# Substitutions in a minibinder against an anti-anti-sigma factor

The target is an anti-anti-sigma factor from Saccharopolyspora.

Target sequence: MPFAEFGRTEVPAPRTERSAEDLAPKAEKLSLRTTRPAPGVIVIEAAGILDMNSATQFAEAVRAHLTAATRTAVLDLSGLSFLSTDGVVVLMEAGHRALMRQANLVLVSQNRIVDRLLGILDITDRFTYASTADAAISAADATPALGEPVSRL

Starting binder sequence: SRRAEIARARQEVLDQIAETKARIKGDGADLDRFYNRVQSLSDDDFEYLIKRAELFSLIAYLAQ

Predicted starting complex, target first:
């Protein structure tokens, strides 16, 4: 008997047996969690793999949560296990979007994979950093982020 | 050898950057900076980059 009523189909054409499972595993390669710890502050925690396959998911999360009310967006990348150059492009685009909205973007890396790739590309100085998400939140309220250290003598 | 393979791949990346620069209308300052960076990377750092990268997207971004 076909489950034609409201979302259940019994007669399996063997056609899409993996469609839901295929979507779920790919959607779970990058884990994103968003919190709002203070007024005007968002934190997006990213864990797992940020590459060509997950870059759009990351970019959409930034677009959805970086609004006109946002003063500081914290991207916590400490949970990434992999970062590709496609991932770096969406990080740079997030920085541009924050600039256009007059918001600060702060990276929490604490992650050799992130730090090494940004260093290899010679773009470390294009971002503002905090050692932890808590430090980034505190800098958003009272203390400047680490983004523009004057070269000390 | 690994060194020879890295040198060949490095030259291919440098050539791609130069070709992209020749086709844009801007001054290509970001492409020049990336060219110089790729040229100066150690073999270990270059190998790290190329094995984890789709450089076409990055080069296209820098060409803007």

All structures here are computed, so every effect on binding is a prediction rather than a measurement.

## 1. Y61->Q

Binder Y61, in helix 4, rests against target V89 and M92. The Y61->Q variant is predicted to perform worse than the starting design, so tyrosine stays. Glutamine keeps M92 but loses V89, suggesting that a broad ring covers this hydrophobic patch better than a polar amide.

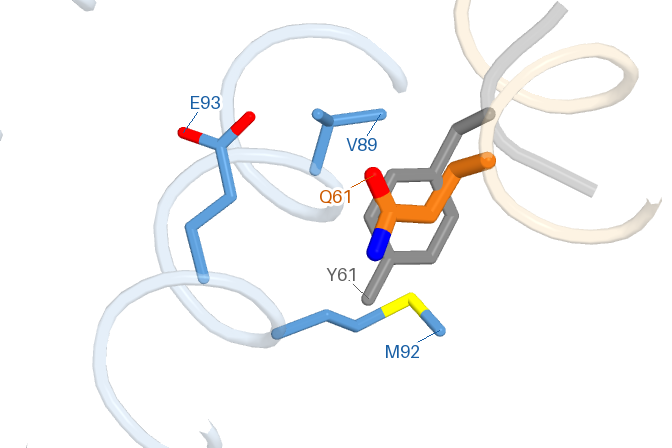
Y61->Q, with the old side chain in gray, the new one in orange, and target V89, M92 and E93 in blue. In every panel, a dashed line is a polar contact in that particular model; the text follows the consensus of the predictions, so the two can differ.

## 2. L41->Y + Y48->E

Binder L41, in a loop, touches target I120, while Y48 in helix 3 lies across target R116, L117 and I120. Swapped into the starting design, this pair impairs modeled binding and is dropped. The binder shifts, and its Y41 hydrogen-bonds to the I120 backbone, but E48 misses L117. Lost hydrophobic cover may outweigh the new bond.

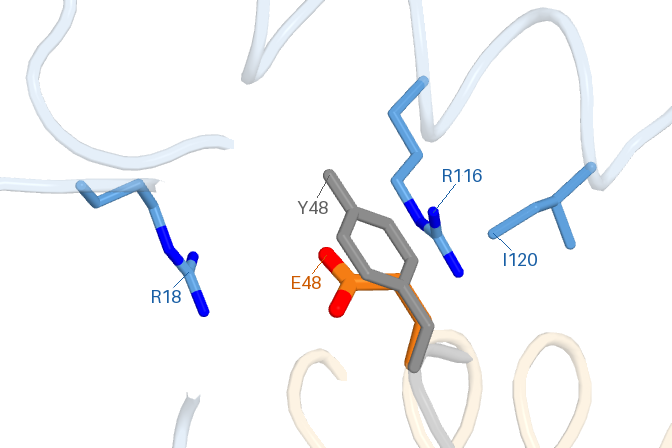
Y48->E near target R18, R116 and I120, with the old binder overlaid on the new pose.

## 3. D30->R + F56->S

Binder D30, in helix 2, forms a salt bridge with target R126, while F56 in helix 4 has no lasting target contact. With both substitutions applied, predicted binding is enhanced, making this the best design so far. Neither new residue holds the target steadily, so their contacts do not explain the gain. Binder E54 no longer sits near target D86, which may ease repulsion.

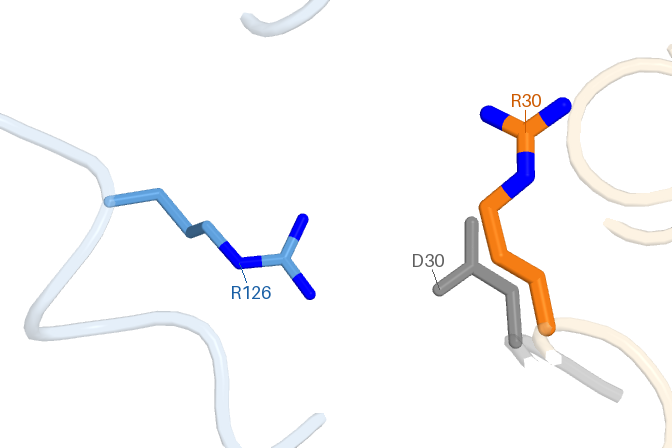
D30->R with target R126.

## 4. R37->K + D45->E

Binder R37, in helix 2, hydrogen-bonds to the backbone of target G119 and I120 and touches D122. Binder D45, in helix 3, forms a salt bridge with target R116 and touches I120. The variant's computed grip loosens greatly, and it is discarded.

The hydrogen bonds and salt bridge vanish, although both charges are conserved. Geometry probably matters: lysine lacks arginine's flat array of donors, and glutamate is longer than aspartate.

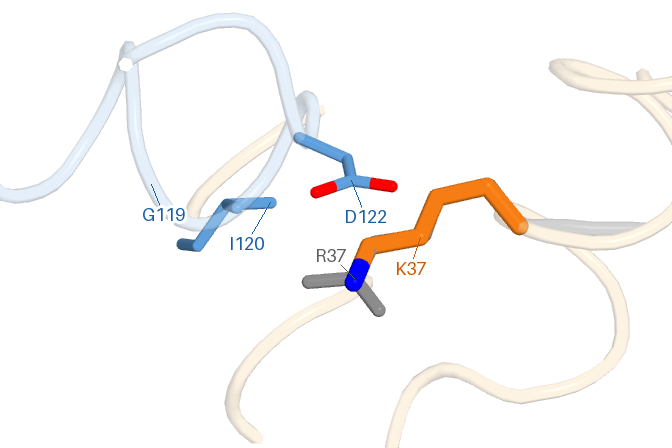
R37->K beside target G119, I120 and D122.

## 5. Y48->N + R52->Q

Binder Y48 covers target R116, L117 and I120 and here bonds to the I113 backbone. Binder R52, also in helix 3, meets target F82, S84 and L117 and bonds to the L83 backbone. For this pair, predicted binding worsens sharply, so neither substitution is kept.

Binder N48 only grazes R116 and I120, and Q52 retains just F82. Both amides seem too short to fill the vacated space.

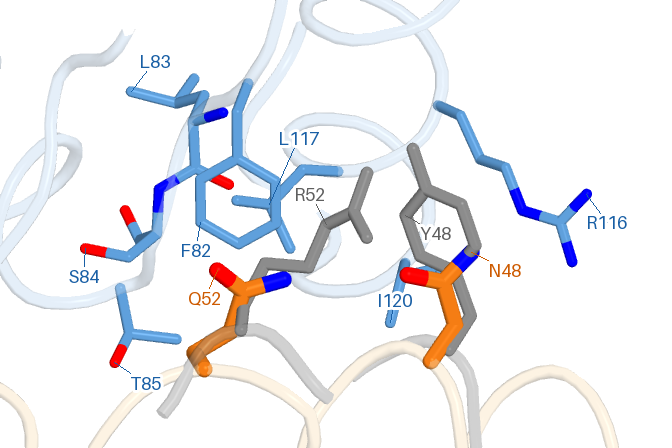
Y48->N + R52->Q among target F82, L83, S84, T85, R116, L117 and I120.

## 6. Y48->D + L58->S

Binder Y48 spans target R116, L117 and I120, while L58 in helix 4 nestles against target T85, V89 and L121. The variant is predicted to perform far worse than the best design so far. In a shifted pose, D48 forms a salt bridge with R116 and S58 hydrogen-bonds to T85. These polar links apparently cannot replace the lost hydrophobic packing.

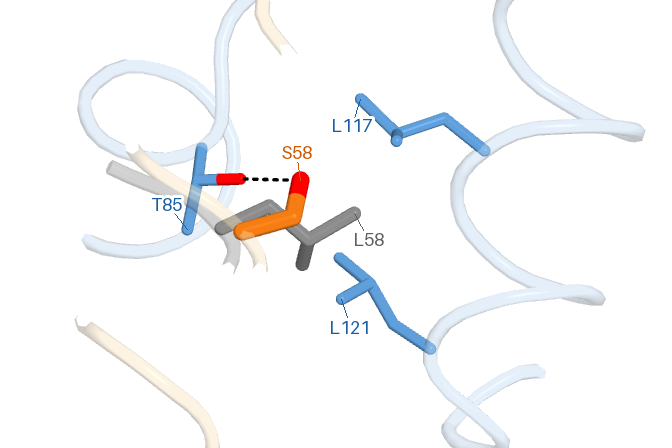
L58->S near target T85, L117 and L121, with the old binder overlaid on the new pose.

## 7. Y61->Q

In the binder carrying R30 and S56, Y61 contacts target E93 as well as V89 and M92. Swapped into this design, Y61->Q severely impairs modeled binding and is dropped. Glutamine again holds only M92. The penalty may be larger than in trial 1 because the ring now covers more surface.

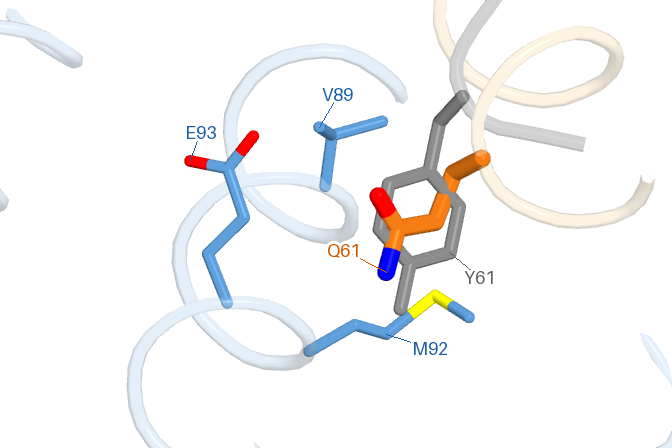
Y61->Q beside target V89, M92 and E93.

## 8. L49->M + L58->F

Binder L49, in helix 3, touches target I120 and L121, while L58 meets target T85, V89 and L121. With both substitutions applied, binding is expected to strengthen, and both are carried forward.

Binder M49 keeps the same partners, while F58 gives up T85 and adds target M92 and I123. The larger ring plausibly fills this hydrophobic site between target helices more completely, though its effect cannot be separated from methionine's.

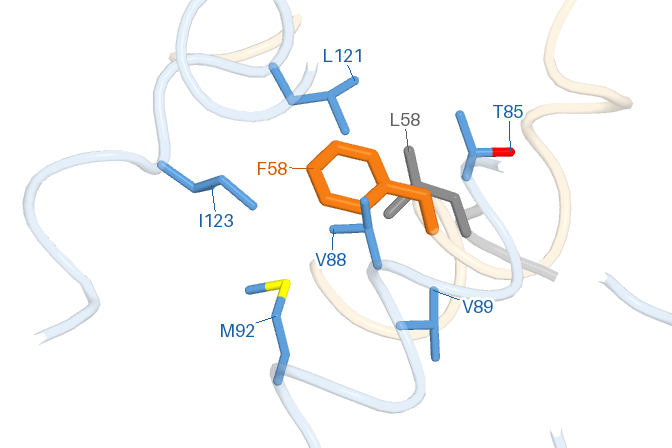
L58->F among target T85, V88, V89, M92, L121 and I123.

## 9. R37->Y

Binder R37 bonds to the backbone of target G119 and I120 and leans on D122. The predicted grip of the R37->Y variant loosens greatly, so arginine stays. Tyrosine settles against target L117 and I120 as the binder moves, and binder D45 loses its salt bridge to target R116. Arginine's hydrogen bonds probably help align the whole interface.

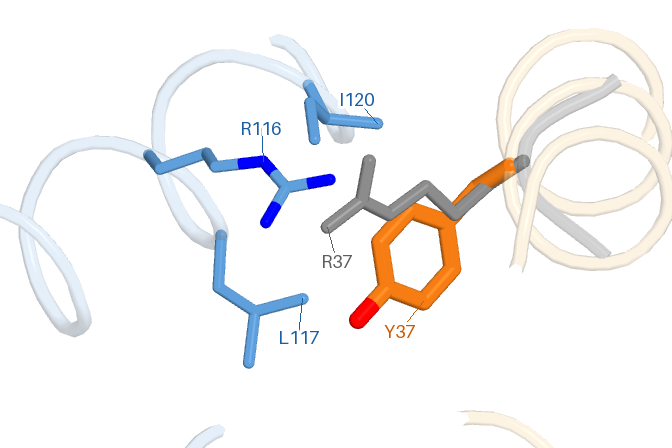
R37->Y near target R116, L117 and I120, with the old binder overlaid on the new pose.

## 10. V13->W

Binder V13, in helix 1, makes no consistent contact with the target. For V13->W, computed binding holds about level, and the substitution is not adopted. Tryptophan finds no stable partner either. Some contacts rearrange elsewhere, but this position appears to contribute little.

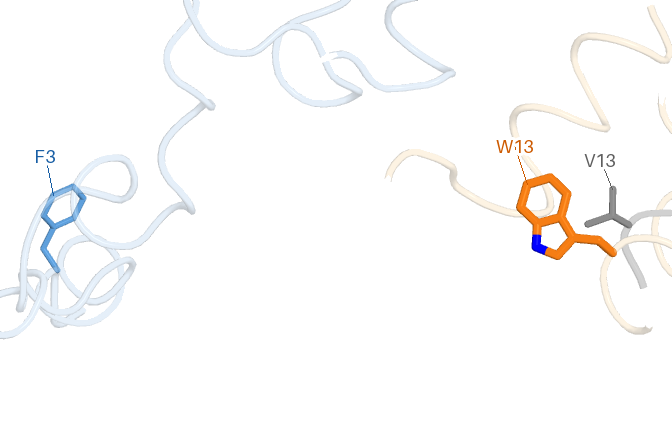
V13->W with target F3.

## 11. R37->L

Binder R37 donates hydrogen bonds to the target backbone at G119 and I120, near the end of a helix. The R37->L variant is predicted to perform far worse than the best design so far. Leucine touches target L121 and D122, the pose changes, and binder F58 loses target M92 and I123. As with tyrosine, packing seems a poor substitute for arginine's bonds.

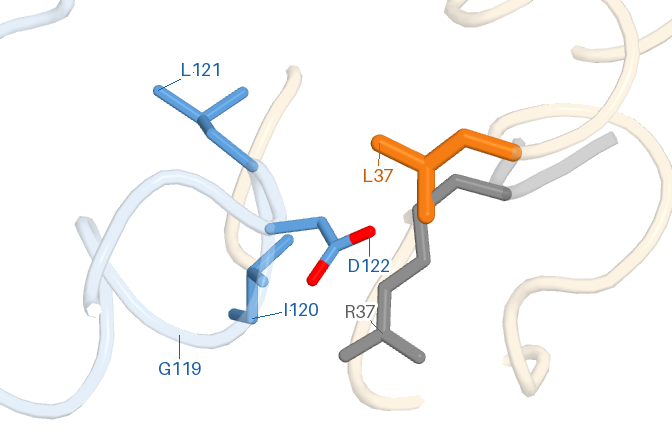
R37->L beside target G119, I120, L121 and D122.

## 12. Y48->M + E54->R

Binder Y48 covers target R116, L117 and I120, while loop residue E54 bonds through its own backbone to target T85. Swapped into the best design so far, the pair strongly impairs predicted binding and is set aside. The backbone bond survives, but M48 misses L117. Losing the ring is a likely cause, although the charge reversal at 54 may contribute.

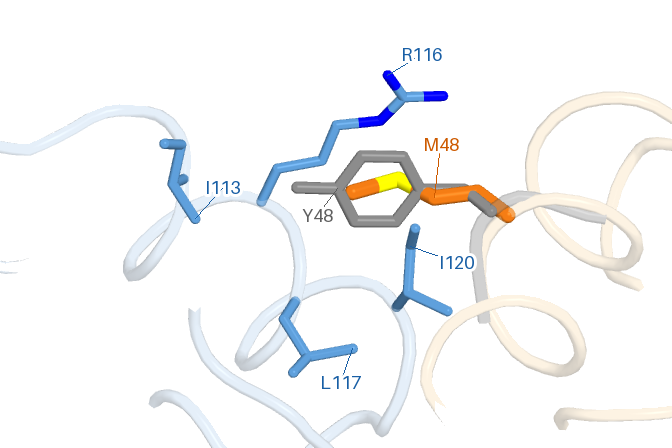
Y48->M near target I113, R116, L117 and I120.

## 13. R33->K + R52->Y

Binder R33, in helix 2, only brushes target D122 here. Binder R52 lies along target F82, S84 and L117 and shares a backbone hydrogen bond with T85. With both substitutions applied, modeled binding is reduced, and neither is kept.

The binder shifts, and K33 forms a salt bridge with D122, but Y52 holds only F82. The losses at 52 probably outweigh that bridge.

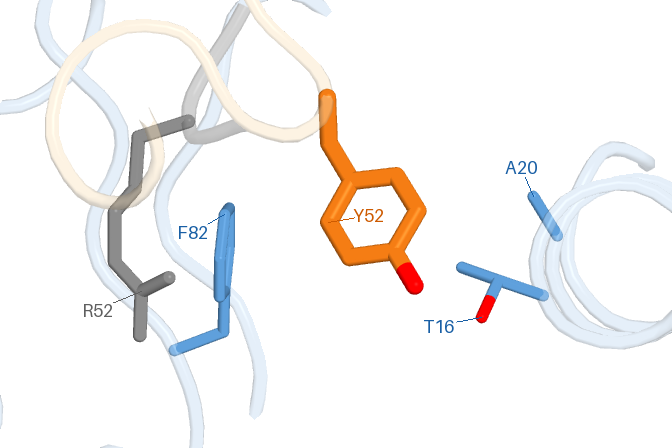
R52->Y near target T16, A20 and F82, with the old binder overlaid on the new pose.

## 14. D45->H + F58->Y

Binder D45 pairs with target R116, and F58 sits among target V89, M92, L121 and I123. The variant's computed grip loosens, so it is dropped. Histidine loses the salt bridge, and tyrosine touches only target T85 and L121. Either loss could be responsible, and tyrosine's hydroxyl may be poorly suited to such a nonpolar site.

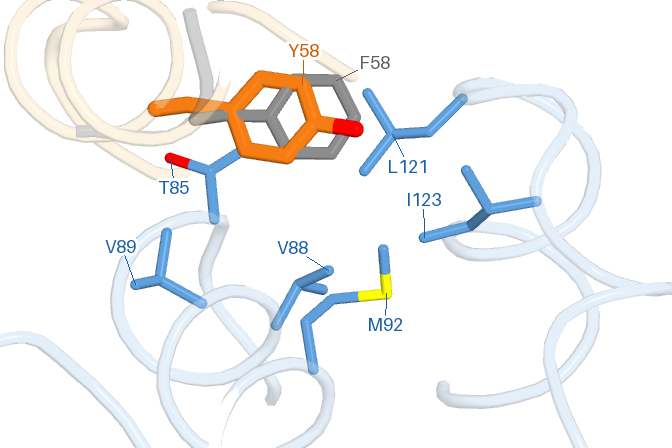
F58->Y among target T85, V88, V89, M92, L121 and I123.

## 15. K51->D + R52->L

Binder K51, in helix 3, skims target F82, while R52 engages target F82, S84, T85 and L117. For this pair, predicted binding worsens, and both original residues stay. Aspartate has no steady target partner, and leucine keeps F82 and L117 but loses S84 and the T85 bond. This suggests that hydrophobic contact is only part of arginine's role.

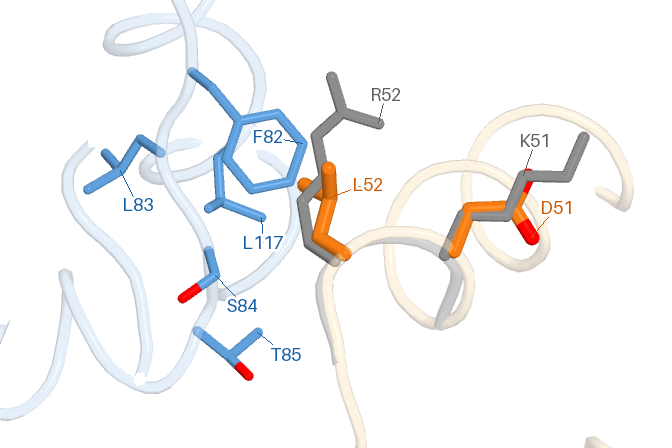
K51->D + R52->L near target F82, L83, S84, T85 and L117.

## 16. Q16->R + F34->L

Binder Q16, in helix 1, has no regular target contact, while F34 in helix 2 presses against target L121. The variant is predicted to perform worse than the best design so far. Binder R16 reaches target F3, but L34 loses L121. A peripheral contact probably does not compensate for one at the hydrophobic center.

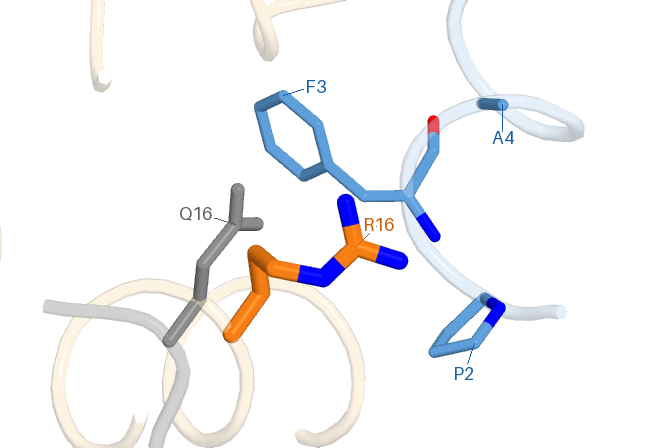
Q16->R beside target P2, F3 and A4.

## 17. A53->G

Binder A53, in the loop between helices 3 and 4, lightly touches target S84, T85 and D86. Swapped into the best design so far, A53->G boosts predicted binding and is carried forward. Glycine merely grazes T85, while binder F58 gains target V88. Removing the methyl group may let the loop turn more freely and seat helix 4 better.

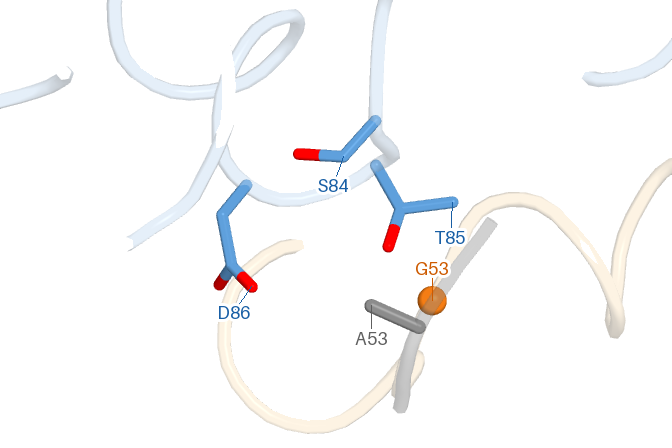
A53->G beside target S84, T85 and D86.

## 18. R52->N + G53->Q

Binder R52 engages target F82, S84, T85 and L117, while G53 just brushes T85. With both substitutions applied, binding is expected to weaken, so neither is adopted. Glutamine meets S84 and hydrogen-bonds to T85, but asparagine scarcely reaches F82, and binder F58 loses target M92 and I123. The new bonds seem worth less than the lost packing.

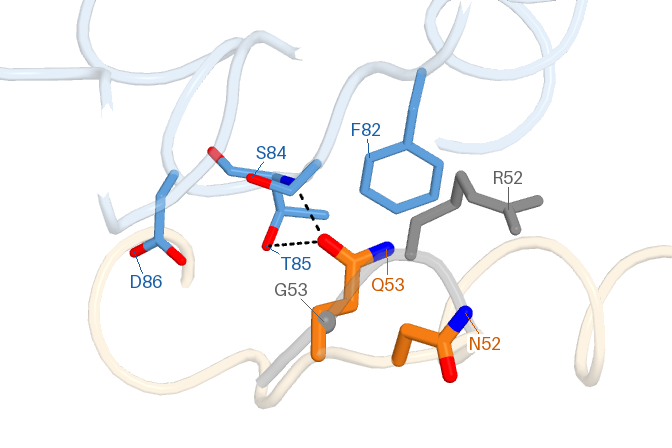
R52->N + G53->Q near target F82, S84, T85 and D86, with the old binder overlaid on the new pose.

## 19. F34->I + F58->M

Binder F34 touches target L121, and F58 contacts target V88, V89, M92, L121 and I123. The variant's modeled grip loosens greatly, and it is discarded. Isoleucine keeps L121, but methionine trades V88, M92 and I123 for target T85. The pose moves, and binder R37 loses its bond to target I120. The rings probably help seat the binder, though their roles are not separated here.

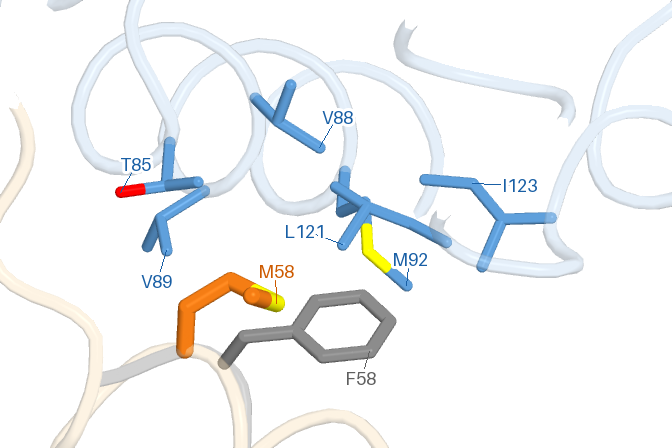
F58->M among target T85, V88, V89, M92, L121 and I123.

## What the target wants from a binder

The best design overall carries D30->R + L49->M + A53->G + F56->S + L58->F. It is predicted to bind far better than the start, and its interface is modeled with confidence.

Final binder sequence: SRRAEIARARQEVLDQIAETKARIKGDGARLDRFYNRVQSLSDDDFEYMIKRGELSSFIAYLAQ

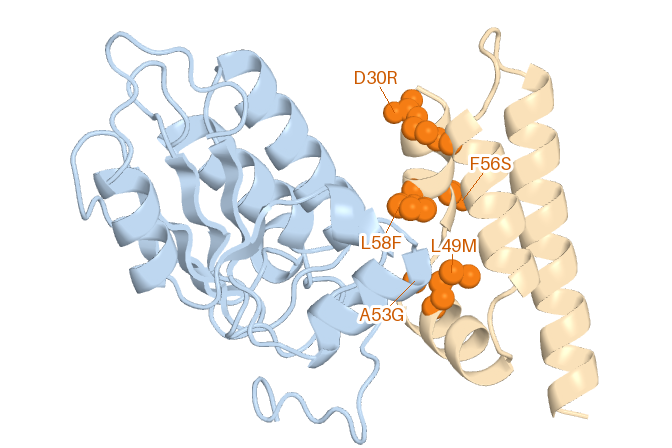
The final complex, with the target in pale blue, the binder in pale orange, and side chains that differ from the start as orange spheres.

The predictions favor large hydrophobic side chains over the target's helices. Binder F58 fills the site lined by target V88, V89, M92, L121 and I123, with Y61 alongside. Binder Y48 covers target R116, L117 and I120, while binder F34, L41 and M49 surround target I120 and L121.

They also favor specific polar partners: arginine at binder position 37 for the backbone of target G119 and I120, aspartate at 45 for target R116, and arginine at 52 along the target's F82 loop. Glycine is preferred in the binder's turn at 53.

The models argue against replacing R37, exchanging the interface rings for smaller or more polar side chains, and giving up hydrophobic packing to gain a hydrogen bond or salt bridge. Single substitutions support the preferences at binder positions 37, 53 and 61, while the rest are inferred from paired changes.